# Fitting a nanobody loop to coenzyme PQQ synthesis protein D

How do you cover a surface where nonpolar side chains, charged groups and exposed backbone sit side by side? Water stripped from a polar group generally needs a substitute partner, while nonpolar groups need a matching shape. That is the problem on coenzyme PQQ synthesis protein D from Pleurocapsales, at a site where strands meet helices. All structures and effects on binding here are a model's predictions, not measurements.

Target sequence: MIEENQIHALDYLGLSAGVRLHWSEVRQQHWLLFPEGALALNSTAVAILAQCNGYHSFEAIATALEKQFSDVKESDLQDLLSYMMKRGLLINQAQL

Starting nanobody: QVQLVESGGGLVQAGGSLRLSCAASGSIDSNNTMGWYRQAPGKQRELVATISSGGSINYADSVKGRFTISRDNAKNTVYLQMNSLKPEDTAVYYCRHESYHPYFMALYWGQGTQVTVSS

This is the structural model for those sequences.
Amino acid sequence: MIEENQIHALDYLGLSAGVRLHWSEVRQQHWLLFPEGALALNSTAVAILAQCNGYHSFEAIATALEKQFSDVKESDLQDLLSYMMKRGLLINQAQL
Amino acid sequence: QVQLVESGGGLVQAGGSLRLSCAASGSIDSNNTMGWYRQAPGKQRELVATISSGGSINYADSVKGRFTISRDNAKNTVYLQMNSLKPEDTAVYYCRHESYHPYFMALYWGQGTQVTVSS
């Protein structure tokens, strides 16, 4: 069942406290950093997470990425963001 | 999140043995690689050994034949049996957990356990 775990079009997602995007010049790699570890991000993930600042709806993010990346599907966006919410790396700002 | 707890470090005479353990807990994806890295004073952290959830193993040349990595998937625990220890093996040993997803690779580190080999 995916519907109960789906991010809704008007959800506003932001990074949790202590989680930040970081570009490493030495490693030539974007990271999402948090106390327990890090994610080594590809360019698509960076573009998605850079939009997760609490001021863009999921619908707006999906629309913007569709224009920027022709092969990114809404289901891929759902999978990534849902995974990160389950891990506590993203929060829904409207539900604080 | 994944939390890693190392144990088994200590002081040992050259030629001796130690067994390190690293228990992983939390949100653990079934397809992962665990391993050991070490950092001696004044040196960069270096790979020691890795083992995938499917059983693929790699060793650094400096430890081949002396160290054996193994894992218990049911306990999410990785072990490093270290035999014929040398003073050059003195370092903080860190457990590392990696999992792979279409858009990122997730990396977690333990706090480290000290291994000191006296001559």

Numbering is sequential along each chain, with no antibody scheme. Most starting contacts come from the binder's CDR3 loop, which pairs backbone to backbone with target A38, A40 and N42. Replacements are always in the binder and are made on the running best, initially the starting sequence.

## Design 1: H101F/M105E

Binder H101 hydrogen-bonds to and rests against target Y83, while M105 pairs with the backbone of target A40 and covers its side chain. The predicted affinity of H101F/M105E comes out behind the running best.

No reliable pose emerges. Phenylalanine cannot make histidine's hydrogen bond, and glutamate puts charge beside a methyl group; either could be responsible.

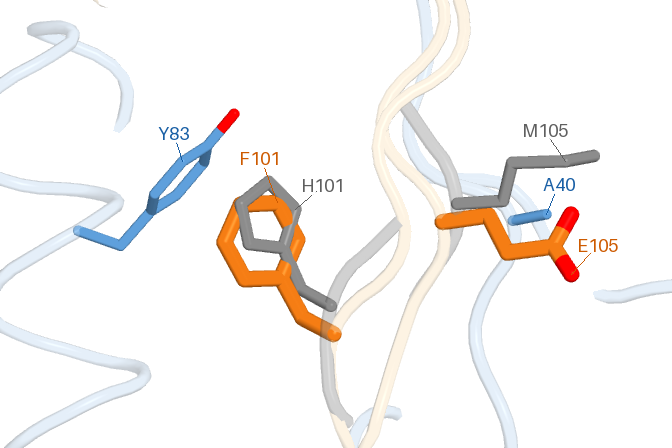
H101F/M105E near target A40 and Y83, with old side chains gray, new ones orange and target residues blue. These views use one predicted model apiece and draw its polar contacts as dashes; a bond that most other predictions lack is treated as absent in the text.

## Design 2: F104R

Binder F104 sits among target L39, L41, L80 and Y83, between a strand and a helix. In the F104R variant, modelled recognition of the target is far poorer.

The model cannot place the binder confidently. This pocket is largely hydrocarbon and probably offers a charged guanidinium little to make up for lost water.

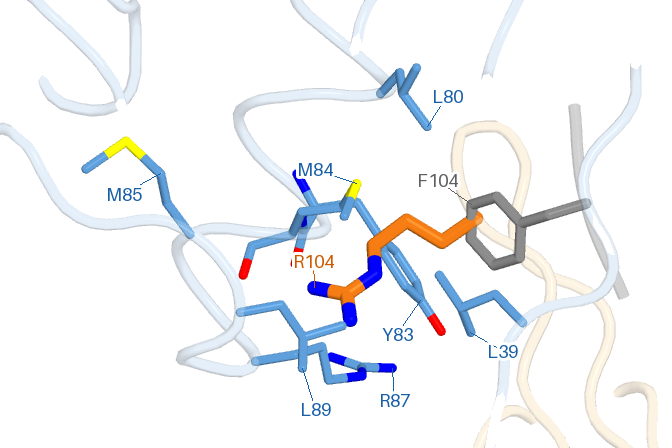
F104R laid onto the earlier pose, with target L39, L80, Y83 and R87.

## Design 3: Y103I

Binder Y103 pairs with the backbone of target N42 and touches N42, T44, D76 and L80. Modelling Y103I suggests better binding, and it becomes the running best.

Isoleucine keeps those contacts and adds target A45. Binder H101 and F104 now reach target D79, though F104 leaves L41, and hydrogen bonds from binder D29 and P102 disappear. A compact, branched side chain plausibly seats better here than a long ring.

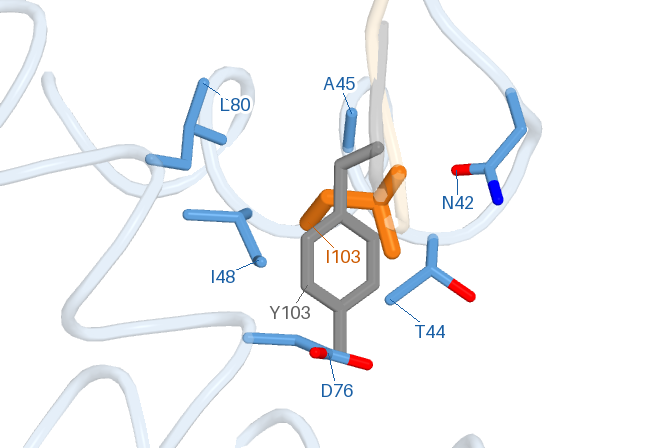
Y103I among target N42, T44, A45, D76 and L80.

## Design 4: S27A/Y108H

Binder S27, in CDR1, touches target R87 and makes a backbone hydrogen bond with it. Binder Y108 lies against target F34, E36 and G37 and hydrogen-bonds to Y83. S27A/Y108H is expected to bind less tightly than the running best.

A27 only grazes R87, and binder D29 loses its salt bridge there. H108 contacts F34 and R87 and still bonds to Y83. Polar histidine may suit F34 poorly, but the replacements cannot be separated.

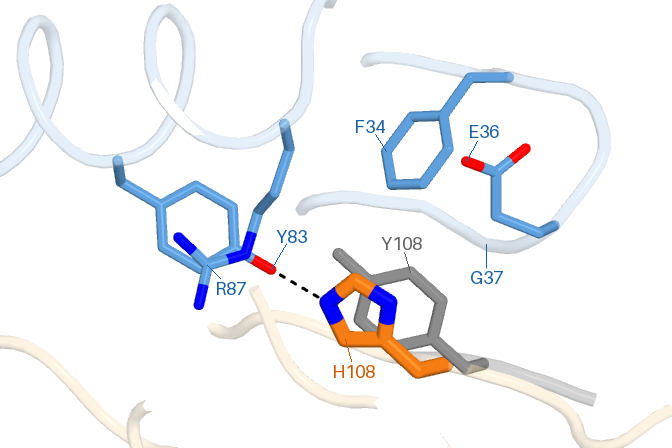
Y108H beside target F34, E36, G37, Y83 and R87.

## Design 5: D29S/L107V

Binder D29 forms the salt bridge with target R87, while L107 leans on target W31 and pairs with the backbone of A38. With D29S/L107V, the prediction is a looser hold on the target.

Serine finds no steady partner, and binder S27 stops resting against R87. Valine retains both of leucine's contacts but is shorter. The cost could lie in the missing charge, reduced coverage of W31, or both.

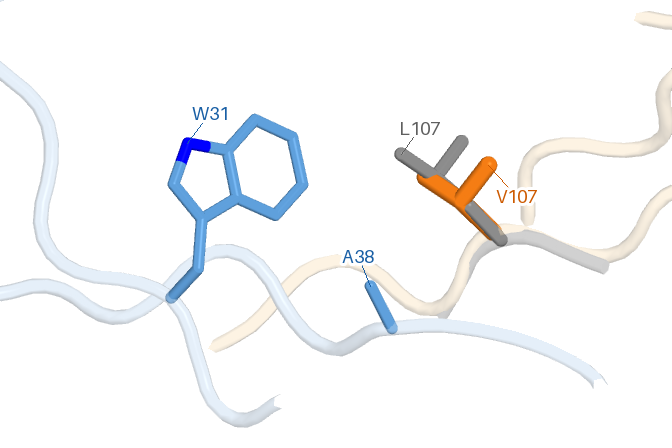
L107V next to target W31 and A38.

## Design 6: F104V

In the running best, binder F104 contacts target L39, D79, L80 and Y83. The computed affinity of F104V falls far behind.

There is no dependable pose. Valine is nonpolar but much smaller, so the pocket seems to need filling as well as hydrophobic character.

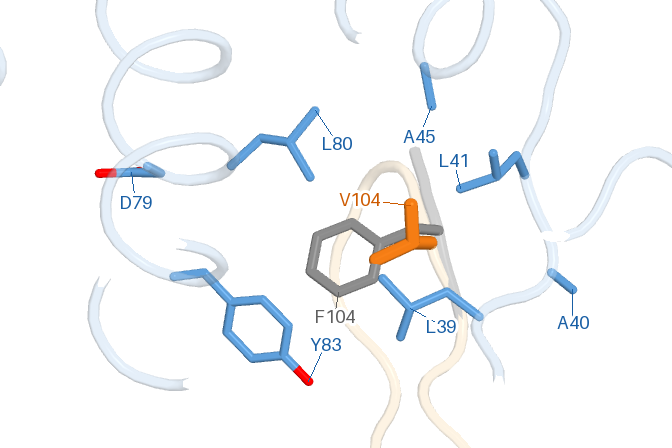
F104V amid target L39, L41, D79, L80 and Y83.

## Design 7: L107N

Binder L107 meets the indole of target W31 and the backbone of A38. In L107N, predicted recognition is much poorer.

The binder has no settled placement. Asparagine is close to leucine in size, which points to polarity: its amide probably gives up water for little return against the indole.

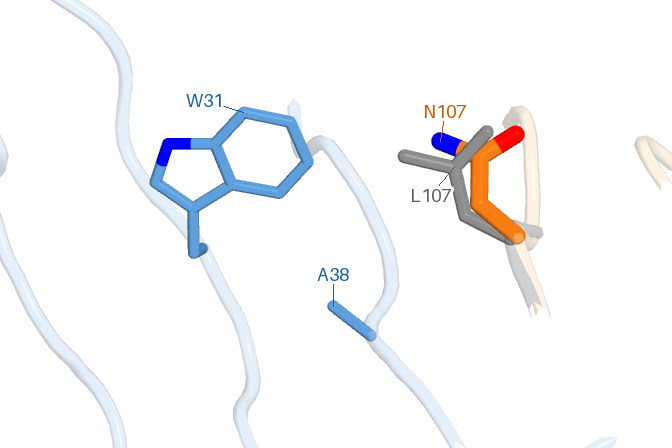
L107N superimposed on the earlier pose, beside target W31 and A38.

## Design 8: Y108I

Binder Y108 spans target F34, E36 and G37, with a hydrogen bond to Y83. Y108I is predicted to bind the target better, so it joins Y103I in the running best.

I108 lies against target F34 and R87. Binder V2 gains a backbone hydrogen bond to R87 and H101 reaches target D76, while S27 and D29 let go of R87. Isoleucine may fit better between an aromatic ring and arginine's aliphatic stem. Neither the tyrosine hydrogen bond nor the salt bridge appears essential.

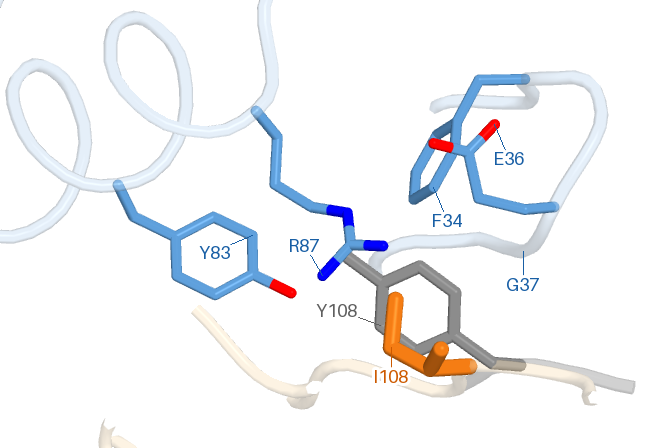
Y108I with target F34, E36, G37, Y83 and R87.

## Design 9: F104Y/L107Y

Binder F104 now touches target L39, L80 and Y83, and L107 holds W31 and A38. F104Y/L107Y should, by prediction, bind far less tightly than the running best.

Both tyrosines keep the old contacts, and only binder M105's packing on target A40 goes, which hardly explains the drop. A buried hydroxyl at 104 or extra bulk at 107 could contribute.

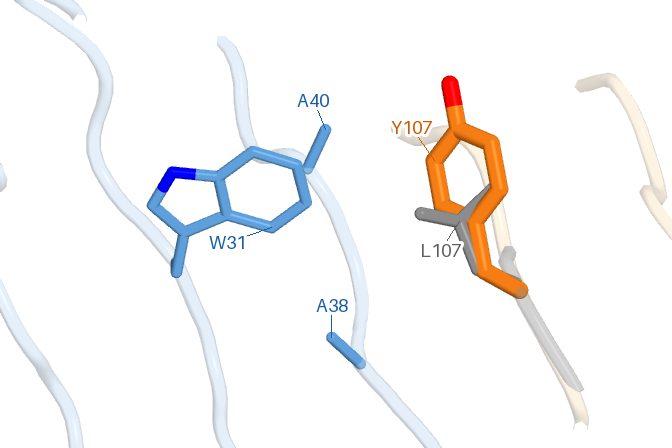
L107Y near target W31, A38 and A40.

## Design 10: L107T

Binder L107 combines side-chain contact with target W31 and backbone pairing with A38. As for L107T, the modelled binding is much looser.

The pairing survives, but the W31 contact is lost, the pose shifts, and binder Q1 and I108 come off target R87. Threonine is probably too short and polar to steady this end of the loop.

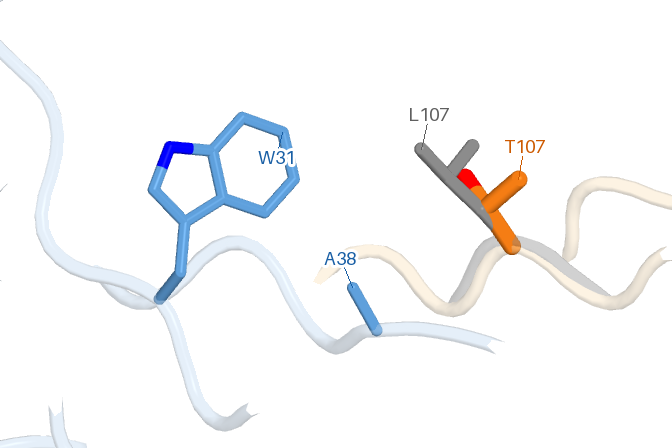
L107T alongside target W31 and A38.

## Design 11: I103T/L107D

Binder I103 pairs with target N42 and also touches T44, A45, D76 and L80; L107 sits on target W31 and A38. The predicted affinity of I103T/L107D trails the running best by a wide margin.

No trustworthy pose results. Given the asparagine result, a carboxylate against W31 is the likelier culprit, though threonine's effect is not isolated.

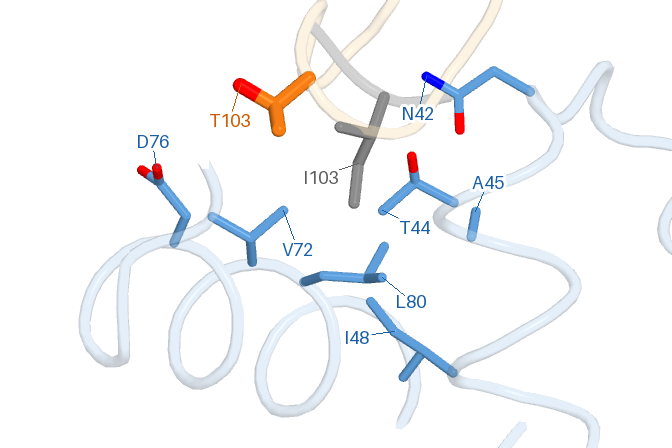
I103T among target N42, T44, A45, D76 and L80.

## Design 12: I103Y/L107K

These replacements remove binder I103 from the patch around target N42 and A45, and L107 from target W31. In I103Y/L107K, computed recognition is far poorer.

The pose is uncertain. Tyrosine already fared worse than isoleucine at 103, and lysine brings charge to an apparently nonpolar position, so both may hurt.

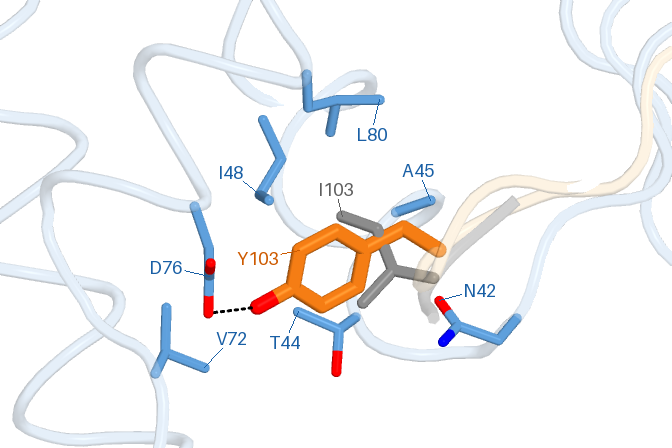
I103Y surrounded by target N42, T44, A45, D76 and L80.

## Design 13: I103T/M105I

Binder I103 touches target N42, T44, A45, D76 and L80, while M105 covers target A40 and pairs with its backbone. Modelling I103T/M105I suggests better binding, and both replacements enter the running best.

T103 loses L80 and I105 stops packing on A40, but both backbone pairings persist. Binder F104 regains target L41, and H101 trades packing on target D76 for Y83. Threonine may suit its partly polar surroundings, and isoleucine's branching may favor an extended backbone. Neither can take the credit alone.

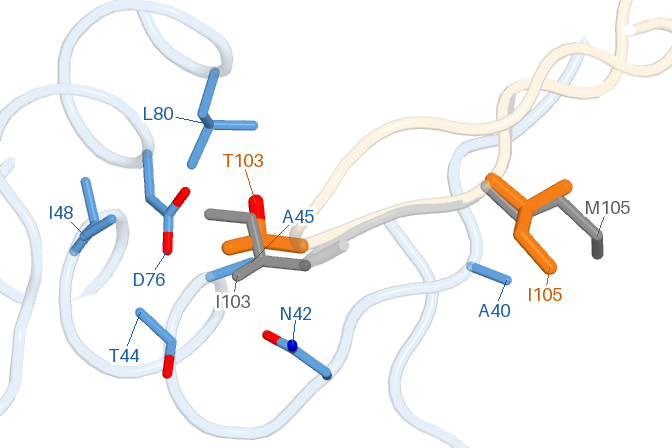
I103T/M105I with target A40, N42, T44, A45, D76 and L80.

## Design 14: L107R

Binder L107 still rests on target W31 and pairs with A38. L107R is expected to bind much less tightly than the running best.

Arginine keeps both contacts, so they do not explain the loss. It can interact favorably with aromatic rings, but here its length and desolvation cost may outweigh that.

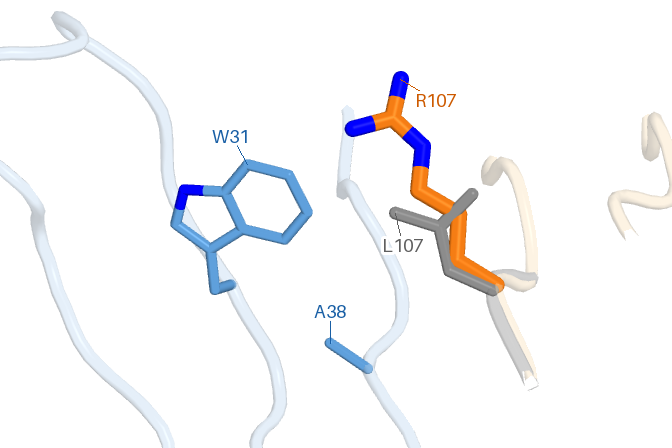
L107R against target W31 and A38.

## Design 15: F104V

With T103, I105 and I108 in place, binder F104 contacts target L39, L41, L80 and Y83. For F104V in this background, the prediction is far looser binding.

Again no credible pose appears. The neighboring replacements apparently do not relieve the need for a large side chain here.

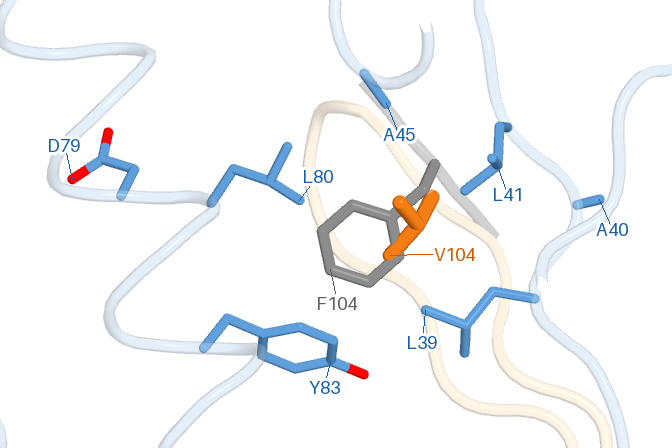
F104V near target L39, L41, L80 and Y83.

## Design 16: T103R

Binder T103 pairs with target N42 and touches N42, T44, A45 and D76. The computed affinity of T103R comes out far behind the running best.

Arginine gains a salt bridge with D76 and keeps the pairing, but loses A45. An ion pair at the surface competes with water and probably cannot repay the loss of a compact fit.

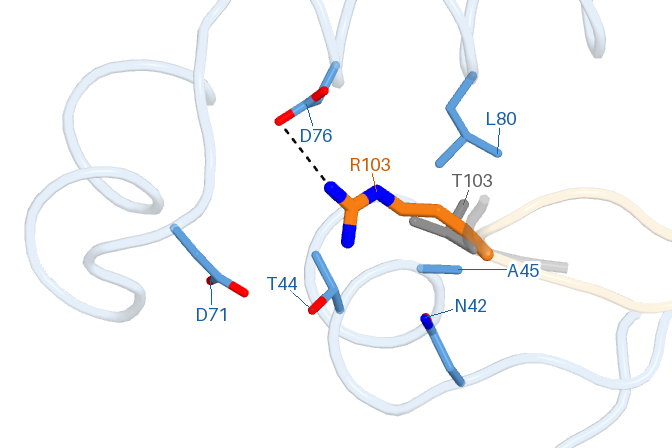
T103R with target N42, T44, A45 and D76.

## Design 17: F104S

Binder F104 fills the space lined by target L39, L41, L80 and Y83. In F104S, predicted recognition is much poorer.

The model settles on no clear pose. Serine is both small and polar, and would likely leave the pocket mostly empty.

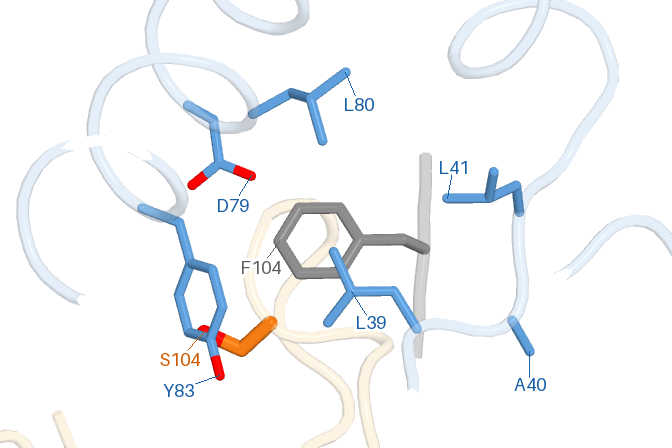
F104S overlaid on the earlier pose, among target L39, L41, L80 and Y83.

## Design 18: T103V/L107K

Binder T103 contacts target N42, T44, A45 and D76, and L107 contacts target W31 and A38. Modelling T103V/L107K suggests far poorer binding.

The binder cannot be placed reliably. Valine nearly matches threonine's shape, so suspicion falls on lysine, in line with the other charged residues at 107. Valine's own effect remains unknown.

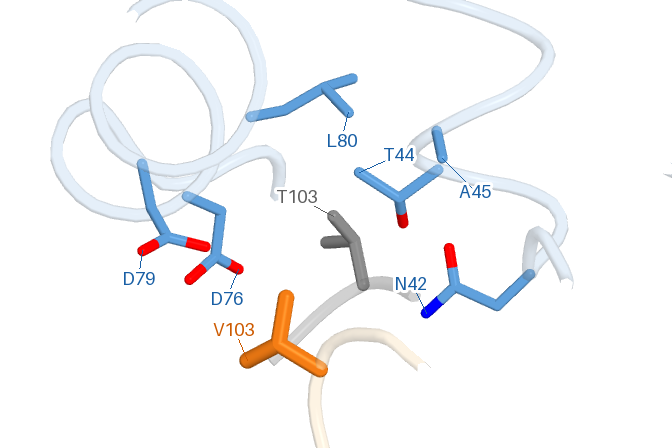
T103V laid onto the earlier pose, beside target N42, T44, A45 and D76.

## Design 19: A106I

Binder A106 rests its methyl group against target Y83. A106I should, according to the model, bind far less tightly than the running best.

Isoleucine adds target L39, and binder F104 picks up target D79. However, F104 loses L41, H101 stops packing on target Y83, and binder V2 loses its bond to target R87. The added bulk probably nudges its neighbors out of place.

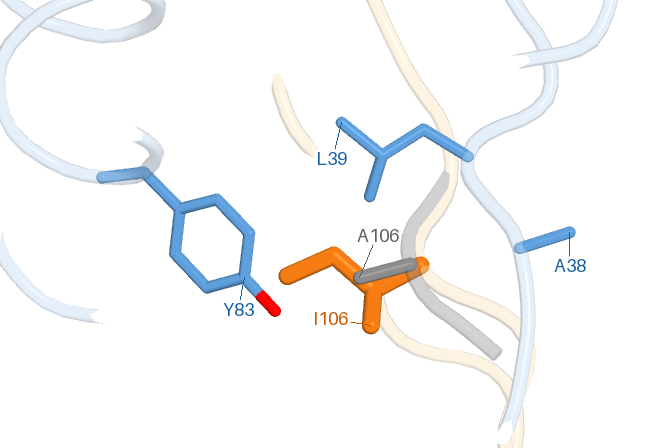
A106I next to target A38, L39 and Y83.

## What this target wants from a binder

The best overall is design 13, which carries Y103T/M105I/Y108I relative to the start. It has a confidently modelled interface and is predicted to bind far better than the starting nanobody.

Final sequence: QVQLVESGGGLVQAGGSLRLSCAASGSIDSNNTMGWYRQAPGKQRELVATISSGGSINYADSVKGRFTISRDNAKNTVYLQMNSLKPEDTAVYYCRHESYHPTFIALIWGQGTQVTVSS

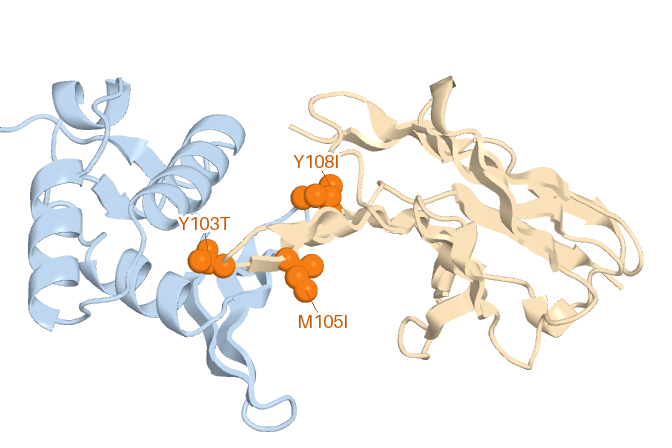
The whole final complex, with the target pale blue, the binder pale orange and side chains that differ from the start as orange spheres.

The predictions favor an extended loop that pairs with the target's backbone: binder 103 with N42, 105 with A40, 107 with A38, and framework W109 with E36. Two binder side chains look most demanding. Position 104 wants phenylalanine in the pocket of target L39, L41, L80 and Y83, and position 107 wants leucine against target W31. Every design that replaces either is predicted to bind worse.

Around them, the model prefers a compact, branched residue at binder 103, either isoleucine or threonine, the latter favored together with I105. It favors small alanine at 106 and isoleucine at 108, against target F34 and R87. Binder H101 supplies a hydrogen bond to target D79, though it is never varied alone.

The predictions argue against charge or polarity at 104 and 107, shrinking 104, and bulk at 103 or 106. An extra contact or salt bridge appears to be worth little if it disturbs the fit of the loop.